The target is a DUF4279 domain-containing protein from Alteromonadales.

Target sequence: MPIYIKVEGSEETIATLSKGVWDLPSQIKELESWIFENSSNLPSSNYIADVGFSIRENACGGGAILSPKAMSLMGKLGVKLYLSEYGE

Starting antibody Fv, with its heavy chain (HC) and light chain (LC) each numbered sequentially: VH: QVQLVQSGAEVKKPGASVKVSCKASGYTLKNQTIHWVRQAPGQGLEWMGYIFTVNGETSYHQNFKDRVTMTRDTSISTAYMELSRLRSDDTAVYYCARMTVAGSSDSSKNIWGQGTTVTVSS VL: DIVMSQSPSSLSASVGDRVTITCKSSQSLLLLPDDDSFLAWYQQKPGKSPKLLIYWASSRESGVPDRFSGSGSGTDFTLTISSLQPEDFATYYCQQFYDGYTFGQGTKLEIK

Co-folded model of the target and the binder:
């Protein structure tokens, strides 16, 4: 499921990432790259990064890592991370 | 080709207002932060503020917030800066700019308009 | 407000010289220790718009010659031109983009 980046209270999506990707580790890697590349162009505001991912049947306690740099930049910009888990 | 193209030079009297336009060419002005920077003759660059085109949110430098209004019209890919109650020390070249410091591709663009000379004379 | 102070205000140099321009911010431009600093360097020639040279304190923008380098972290930053060329005579500005987008007052580099 794509990652949608929006301004809270707006219907307009400012970015769509990870089209056709459903695994959380790959999605978080792409989100971090996008945050780093775009942090200088975005004002501090109220953003939502909406990540919808599938539970991986072969995951053995593994997950995604959100780096301290990404978390700090998201905090500086005002980016909330919404994680939506999809079971099947 | 991506460019920011500004309106032409203006001559104004003290007390008037000026509105400078900045039109994006070769792309849409959606999802952008457009900055305004001025430079008086022989002086340095002075950041005035920005407008975030998604929602029209602005942030103005303290020195200008009483007199500046930044707006945009995304339907014509144009941002505007209006400075009111002009005085002679507002004589300057006014730039619009996209100040993206970049990522891994050509989409990371630091782009400046050509500048608009505003002359305020009594 | 974050204040950026450049030194010197002007300097004269000859082609081939090594030139160093410094920039100091009134507060740290680091978000995390040992990470990138929110600092850029711009070049402006008379009658022209500014051009980005360096971002994140030390990264060169595409098309900027290798003789330009940036260094420093936190509050103290340096732009170095290792072998000055005729086209390098210009005014140079540092800019913080941590909170707001303020510029230093500029350093005018003139031919001797």
């Amino acid at each position: 499921m794509p990652i949608y980046i929006k301004v809270e209270g707006s219907e307009e999506t400012i970015a769509t990432l990870s089209k056709g990707v459903w695994d959380l580790p790959s999605q978080i890697k792409e989100l971090e790259s996008w945050i780093f590349e775009n942090s200088s162009n975005l004002p501090s505001s109220n953003y939502i990064a909406d990540v919808g991912f599938s539970i991986r049947e072969n995951a053995c306690g593994g997950g995604a890592i959100l780096s301290p740099k990404a978390m700090s930049l998201m905090g500086k910009l005002g980016v909330k991370l919404y994680l939506s888990e999809y079971g099947e | 080709q991506v460019q920011l193209v500004q309106s032409g030079a203006e001559v104004k009297k003290p007390g008037a207002s000026v509105k400078v336009s900045c039109k994006a060419s070769g792309y849409t002005l959606k999802n952008q932060t457009i900055h305004w920077v001025r430079q008086a003759p022989g002086q340095g660059l002075e950041w005035m503020g920005y407008i975030f085109t998604v929602n029209g949110e602005t942030s103005y430098h303290q020195n200008f917030k009483d007199r500046v209004t930044m707006t945009r019209d995304t339907s014509i890919s144009t941002a505007y800066m209006e400075l009111s109650r002009l005085r002679s020390d507002d004589t300057a070249v006014y730039y619009c700019a996209r100040m993206t410091v970049a990522g891994s591709s050509d989409s990371s663009k630091n782009i400046w308009g050509q500048g608009t000379t505003v002359t305020v004379s009594s | 407000d974050i204040v950026m102070s450049q030194s010197p205000s002007s300097l004269s140099a000859s082609v081939g010289d090594r030139v160093t321009i410094t920039c100091k911010s009134s507060q740290s431009l680091l978000l995390l220790p040992d990470d990138d600093s929110f600092l850029a360097w711009y070049q402006q020639k008379p009658g022209k718009s500014p051009k980005l040279l360096i971002y994140w304190a030390s990264s060169r923008e595409s098309g900027v010659p290798d003789r330009f380098s940036g260094s420093g972290s936190g509050t103290d930053f340096t732009l170095t031109i290792s072998s000055l060329q005729p086209e390098d005579f210009a005014t140079y500005y540092c800019q913080q983009f941590y909170d707001g987008y303020t510029f230093g007052q500029g350093t005018k580099l003139e031919i001797k």

All structures and outcomes here come from a structure prediction model, and none has been measured in an experiment.

## Design 1: LC F97W

What happens when LC F97W enlarges an aromatic side chain in CDR-L3?

The design ranks higher than the start and becomes the running best. LC Phe97 rests against the target's Ser40, in a helix, and LC Trp97 does the same. Its broader ring may cover the serine more fully, but with no new partner, the contacts alone do not explain the gain.

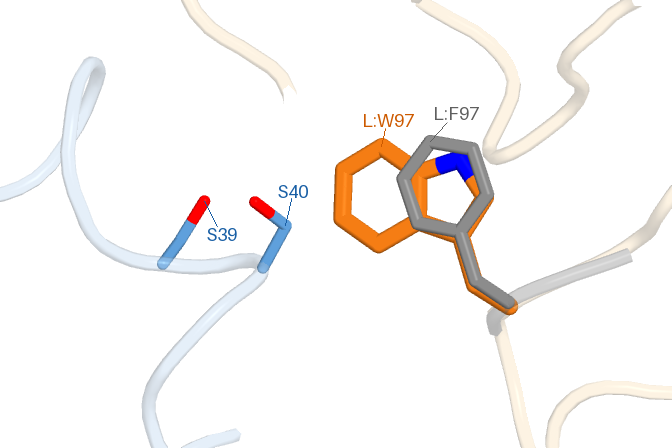
LC F97W beside target Ser39 and Ser40, with the old side chain in gray, the new one in orange and the target's residues in blue. Each close-up shows one of several predicted models, with close polar atoms joined by dashes; the discussion ignores those that don't recur across predictions.

## Design 2: HC E57Q

HC E57Q trades an acid for an amide in CDR-H2. How does the prediction respond?

This design comes out ahead, and the change is carried forward. In the running best, HC Glu57 only grazes the target's loop at Ser44 and Ser45. HC Gln57 forms hydrogen bonds with Ser45 and with the backbone of Ser44. An amide can donate hydrogen bonds as well as accept them, which probably suits this uncharged, polar stretch better than a carboxylate does.

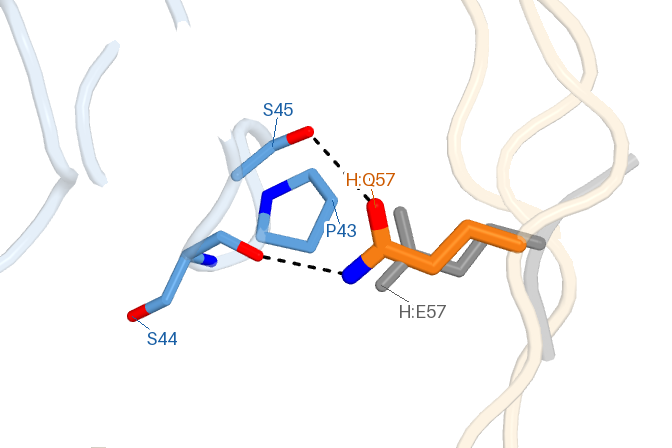
HC E57Q with target Pro43, Ser44 and Ser45.

## Design 3: HC V54I

Does one extra carbon in CDR-H2, from HC V54I, make a difference?

The ranking is about the same, so valine stays. HC Val54 lies against the target's strand residues Val7 and Ile14, whereas HC Ile54 meets target Glu12 instead. The longer side chain exchanges partners, with no apparent benefit from its added bulk.

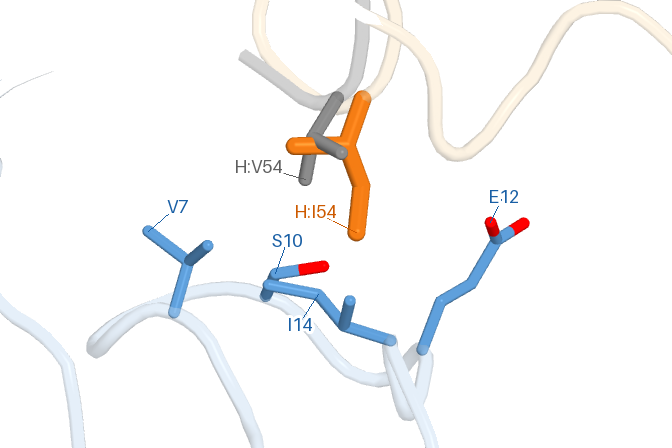
HC V54I among target Val7, Ser10, Glu12 and Ile14.

## Design 4: HC T33Y

How does an aromatic ring fare in CDR-H1, introduced by HC T33Y?

It ranks far lower than the running best and is dropped. HC Thr33 sits against the target's Asn41 and hydrogen bonds to its backbone. With tyrosine, the prediction finds no reliable bound arrangement. Both residues have a hydroxyl, but tyrosine carries it on a long, rigid ring, probably too large for a position so near the target's main chain.

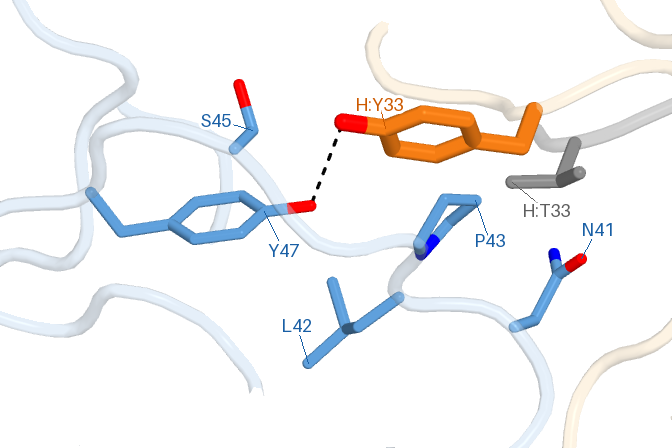
HC T33Y with target Asn41, Leu42, Pro43, Ser45 and Tyr47.

## Design 5: LC L31Y

In CDR-L1, LC L31Y replaces leucine with tyrosine. Where does the design rank?

It comes out behind, and leucine is retained. LC Leu31 nestles against Ser72, Leu73 and Lys76 on a target helix, while LC Tyr31 keeps Ser72 and Lys76 but loses Leu73. LC Trp56 picks up that leucine, yet LC Leu32 parts from target Pro68 and LC Asp35 no longer lies against target Lys69. The ring seems to fit the helix less well and to disturb its neighbours.

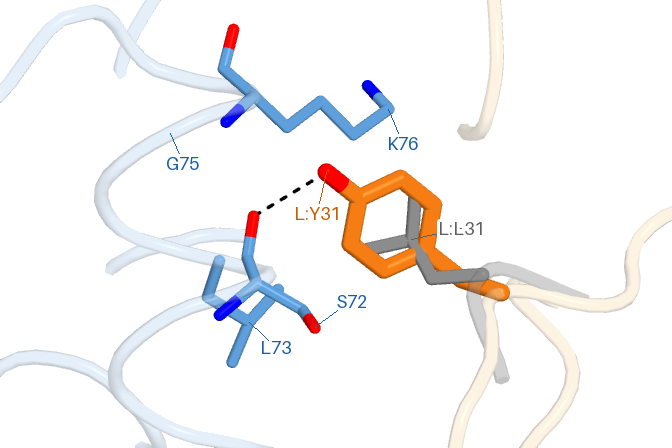
LC L31Y beside target Ser72, Leu73, Gly75 and Lys76.

## Design 6: HC F52R

What follows from HC F52R, which puts a positive charge in CDR-H2?

The design falls far behind in the prediction and is set aside. HC Phe52 covers a largely nonpolar patch made of the target's Val7, Pro43 and Tyr47. The complex with arginine is too uncertain for its contacts to be read. A likely reason is that burying a charge here is costly, and a flexible chain cannot replace the ring's broad hydrophobic face.

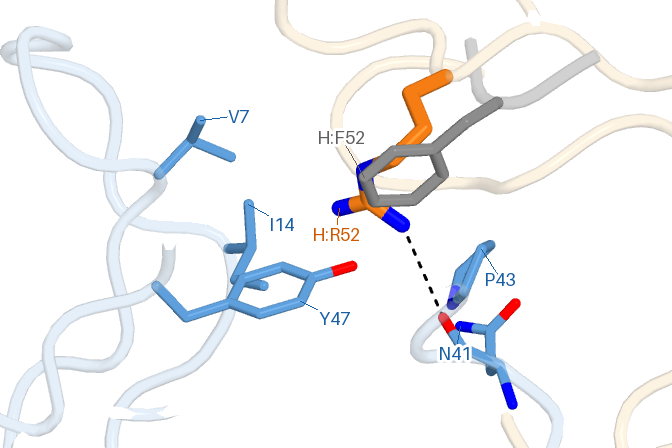
HC F52R with target Val7, Ile14, Asn41, Pro43 and Tyr47.

## Design 7: HC T33W

How does HC T33W, a tryptophan in CDR-H1, compare with the running best?

It ranks far lower, so threonine remains. HC Thr33 fits closely against target Asn41 and bonds to its backbone, but with tryptophan the antibody cannot be placed with confidence. Since tyrosine behaves the same way, size is the most plausible shared cause.

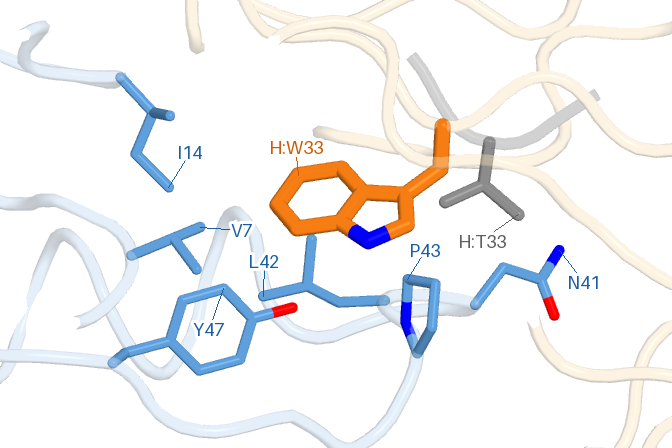
HC T33W amid target Val7, Ile14, Asn41, Leu42, Pro43 and Tyr47.

## Design 8: HC V54P

HC V54P brings proline into CDR-H2. What is the effect?

The design ranks higher, and the change joins LC F97W and HC E57Q in the running best. HC Val54 touches target Val7 and Ile14, while HC Pro54 keeps only Ile14. Its neighbours gain, however: HC Phe52 reaches target Leu42, and HC Asn55 hydrogen bonds to the backbone of target Glu8 and settles against Gly9. Proline restricts the backbone as valine and isoleucine cannot, so it may hold the loop in a shape that matches the target.

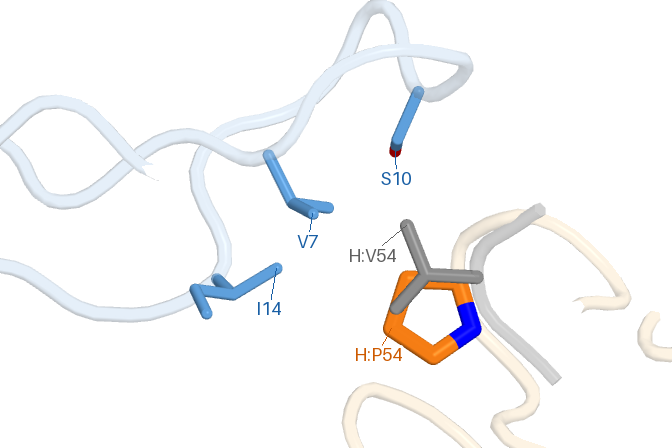
HC V54P next to target Val7, Ser10 and Ile14.

## Design 9: LC L32Y

What does LC L32Y, a tyrosine in CDR-L1, do to the ranking?

The design is roughly level with the running best, and the change is not kept. LC Leu32 contacts the target's helix at Pro68 and Ser72, and LC Tyr32 holds on to Pro68 alone. This position appears more forgiving of a ring than LC position 31 next door.

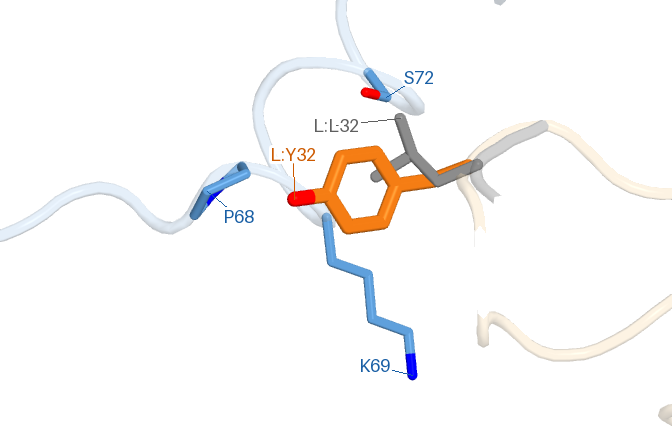
LC L32Y with target Pro68, Lys69 and Ser72.

## Design 10: HC Q57K

How does the design fare when HC Q57K swaps a CDR-H2 amide for a charged amine?

It ranks lower, leaving glutamine in place. HC Lys57 preserves the hydrogen bond to the backbone of target Ser44 but lacks the one HC Gln57 makes to Ser45. Lysine's side chain only donates hydrogen bonds and glutamate's only accepts them, so glutamine may lead both because it is neutral and can do either.

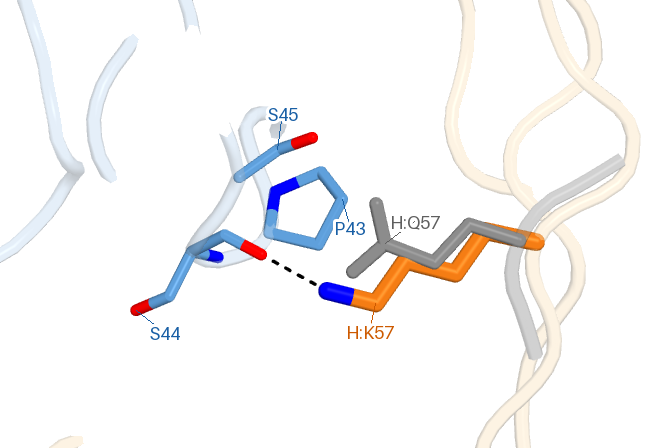
HC Q57K beside target Pro43, Ser44 and Ser45.

## Design 11: LC L31Y

With HC Pro54 now present, where does LC L31Y land?

Once more it comes out behind and is discarded. LC Tyr31 keeps leucine's contacts with target Ser72 and Lys76 and again gives up Leu73. This time LC Leu32 takes over Leu73 and LC Pro33 meets target Pro68 and Lys69, while LC Asp35 loses both its close fit and its salt bridge with Lys69. The loop adjusts differently, but apparently still cannot make up for its losses.

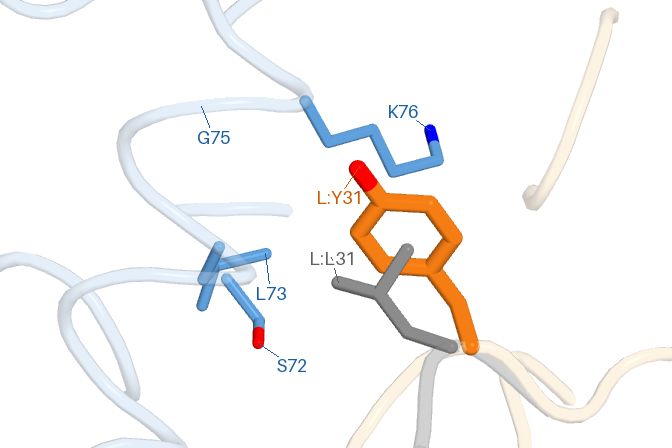
LC L31Y with target Ser72, Leu73, Gly75 and Lys76.

## Design 12: HC T33V

HC T33V exchanges a hydroxyl for a methyl group in CDR-H1. Does that matter?

The ranking hardly moves, and the running best keeps threonine. The hydrogen bonds between HC Thr33 and target Asn41 give way to close contact of HC Val33 with Asn41 and Pro43. Elsewhere, LC Trp97 gains target Ser39 and HC Phe52 loses target Leu42. Valine has nearly threonine's shape, so, set beside tyrosine and tryptophan, it suggests that compactness matters more here than the hydroxyl.

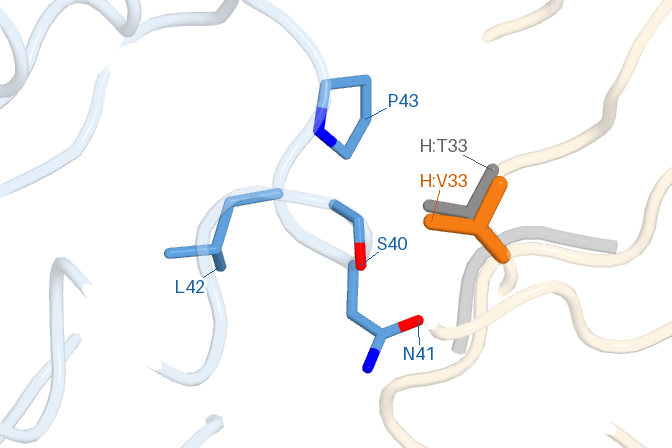
HC T33V alongside target Ser40, Asn41, Leu42 and Pro43.

## Design 13: LC L31H

What about a small, polar ring in CDR-L1, from LC L31H?

Histidine ranks lower than leucine and is not adopted. LC His31 still touches target Ser72 and Lys76 and adds a hydrogen bond to the backbone of Ser72, but it misses Leu73. Every replacement tried here loses that contact, which points to the nonpolar fit between the leucines as worth more than the new bond.

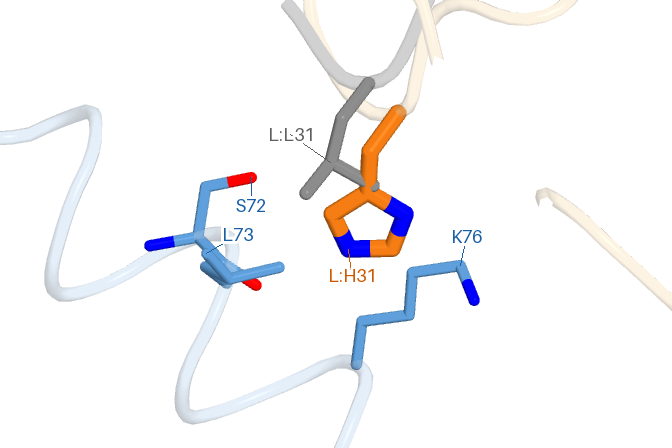
LC L31H near target Ser72, Leu73 and Lys76.

## Design 14: HC F52L

HC F52L makes a CDR-H2 side chain smaller while keeping it hydrophobic. How does it rank?

It comes out far behind, so phenylalanine stays. HC Phe52 presses against target Val7, Leu42, Pro43 and Tyr47, whereas HC Leu52 only brushes Val7, Pro43, Ser45 and Tyr47.

The effects spread. HC Pro54 leaves target Ile14, HC Asn55 loses its bond to target Glu8, and the salt bridge from HC Lys30 to target Glu12 becomes a simple contact. A new hydrogen bond from HC Asn31 to the backbone of target Thr13 and a contact between HC Thr33 and target Pro43 do not compensate. Taken with arginine, this suggests that the patch needs a broad ring as well as hydrophobicity.

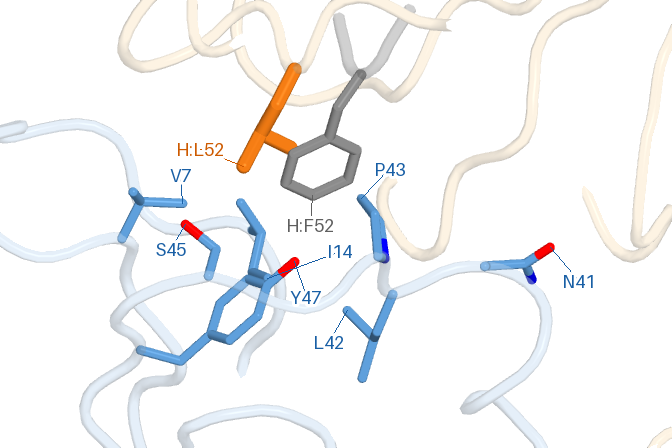
HC F52L with target Val7, Ile14, Asn41, Leu42, Pro43, Ser45 and Tyr47.

## Design 15: HC N55L

What results when HC N55L replaces a CDR-H2 amide with a nonpolar group of similar size?

The design ranks far lower, and asparagine is kept. HC Asn55 hydrogen bonds to the backbone of target Glu8 and lies against Gly9. HC Leu55, whose side chain cannot make that bond, touches target Val7 and Ser10 instead. The backbone of this target loop probably needs a polar partner.

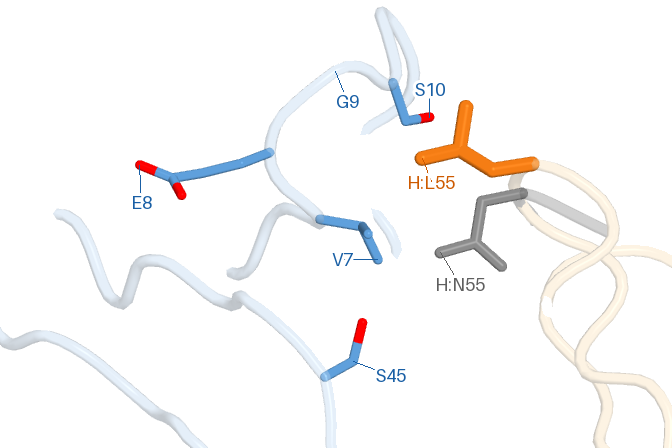
HC N55L among target Val7, Glu8, Gly9, Ser10 and Ser45.

## The overall best

Design 8 is the overall best, combining LC F97W, HC E57Q and HC V54P. It ranks far higher than the start, and its interface is predicted with confidence.

Its sequence: VH: QVQLVQSGAEVKKPGASVKVSCKASGYTLKNQTIHWVRQAPGQGLEWMGYIFTPNGQTSYHQNFKDRVTMTRDTSISTAYMELSRLRSDDTAVYYCARMTVAGSSDSSKNIWGQGTTVTVSS VL: DIVMSQSPSSLSASVGDRVTITCKSSQSLLLLPDDDSFLAWYQQKPGKSPKLLIYWASSRESGVPDRFSGSGSGTDFTLTISSLQPEDFATYYCQQWYDGYTFGQGTKLEIK

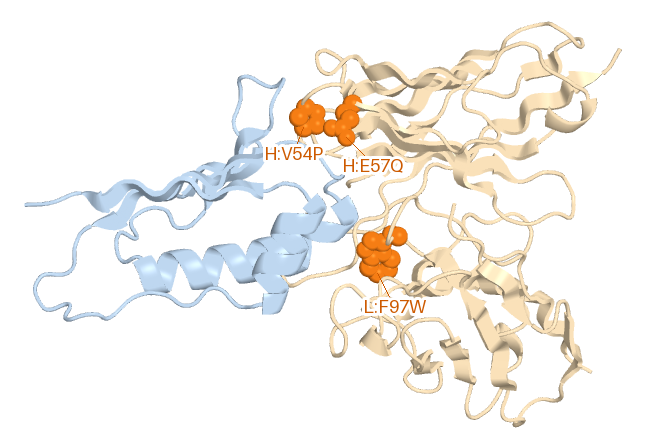
The whole final complex, with the target in pale blue, the binder in pale orange and the side chains changed by LC F97W, HC E57Q and HC V54P as orange spheres.

## What the predictions favor

In CDR-H2, the predictions favor the aromatic HC Phe52 over the target's Val7, Leu42, Pro43 and Tyr47, with the rigid HC Pro54 against Ile14. Neutral amides suit the nearby target loops: HC Asn55 at the Glu8 backbone and HC Gln57 at Ser44 and Ser45. Beside target Asn41, HC position 33 does best with a compact threonine or valine.

On the light chain, they favor the large ring of LC Trp97 on target Ser40 and the aliphatic LC Leu31 against target Leu73. Salt bridges join HC Lys30 to target Glu12, and LC Asp35 and Asp36 to target Lys69, though no design tests them directly.

Extra bulk from isoleucine at HC 54 or tyrosine at LC 32 brings no predicted gain. The predictions argue against large rings at HC 33, arginine or leucine at HC 52, leucine at HC 55, a charge of either sign at HC 57, and tyrosine or histidine at LC 31.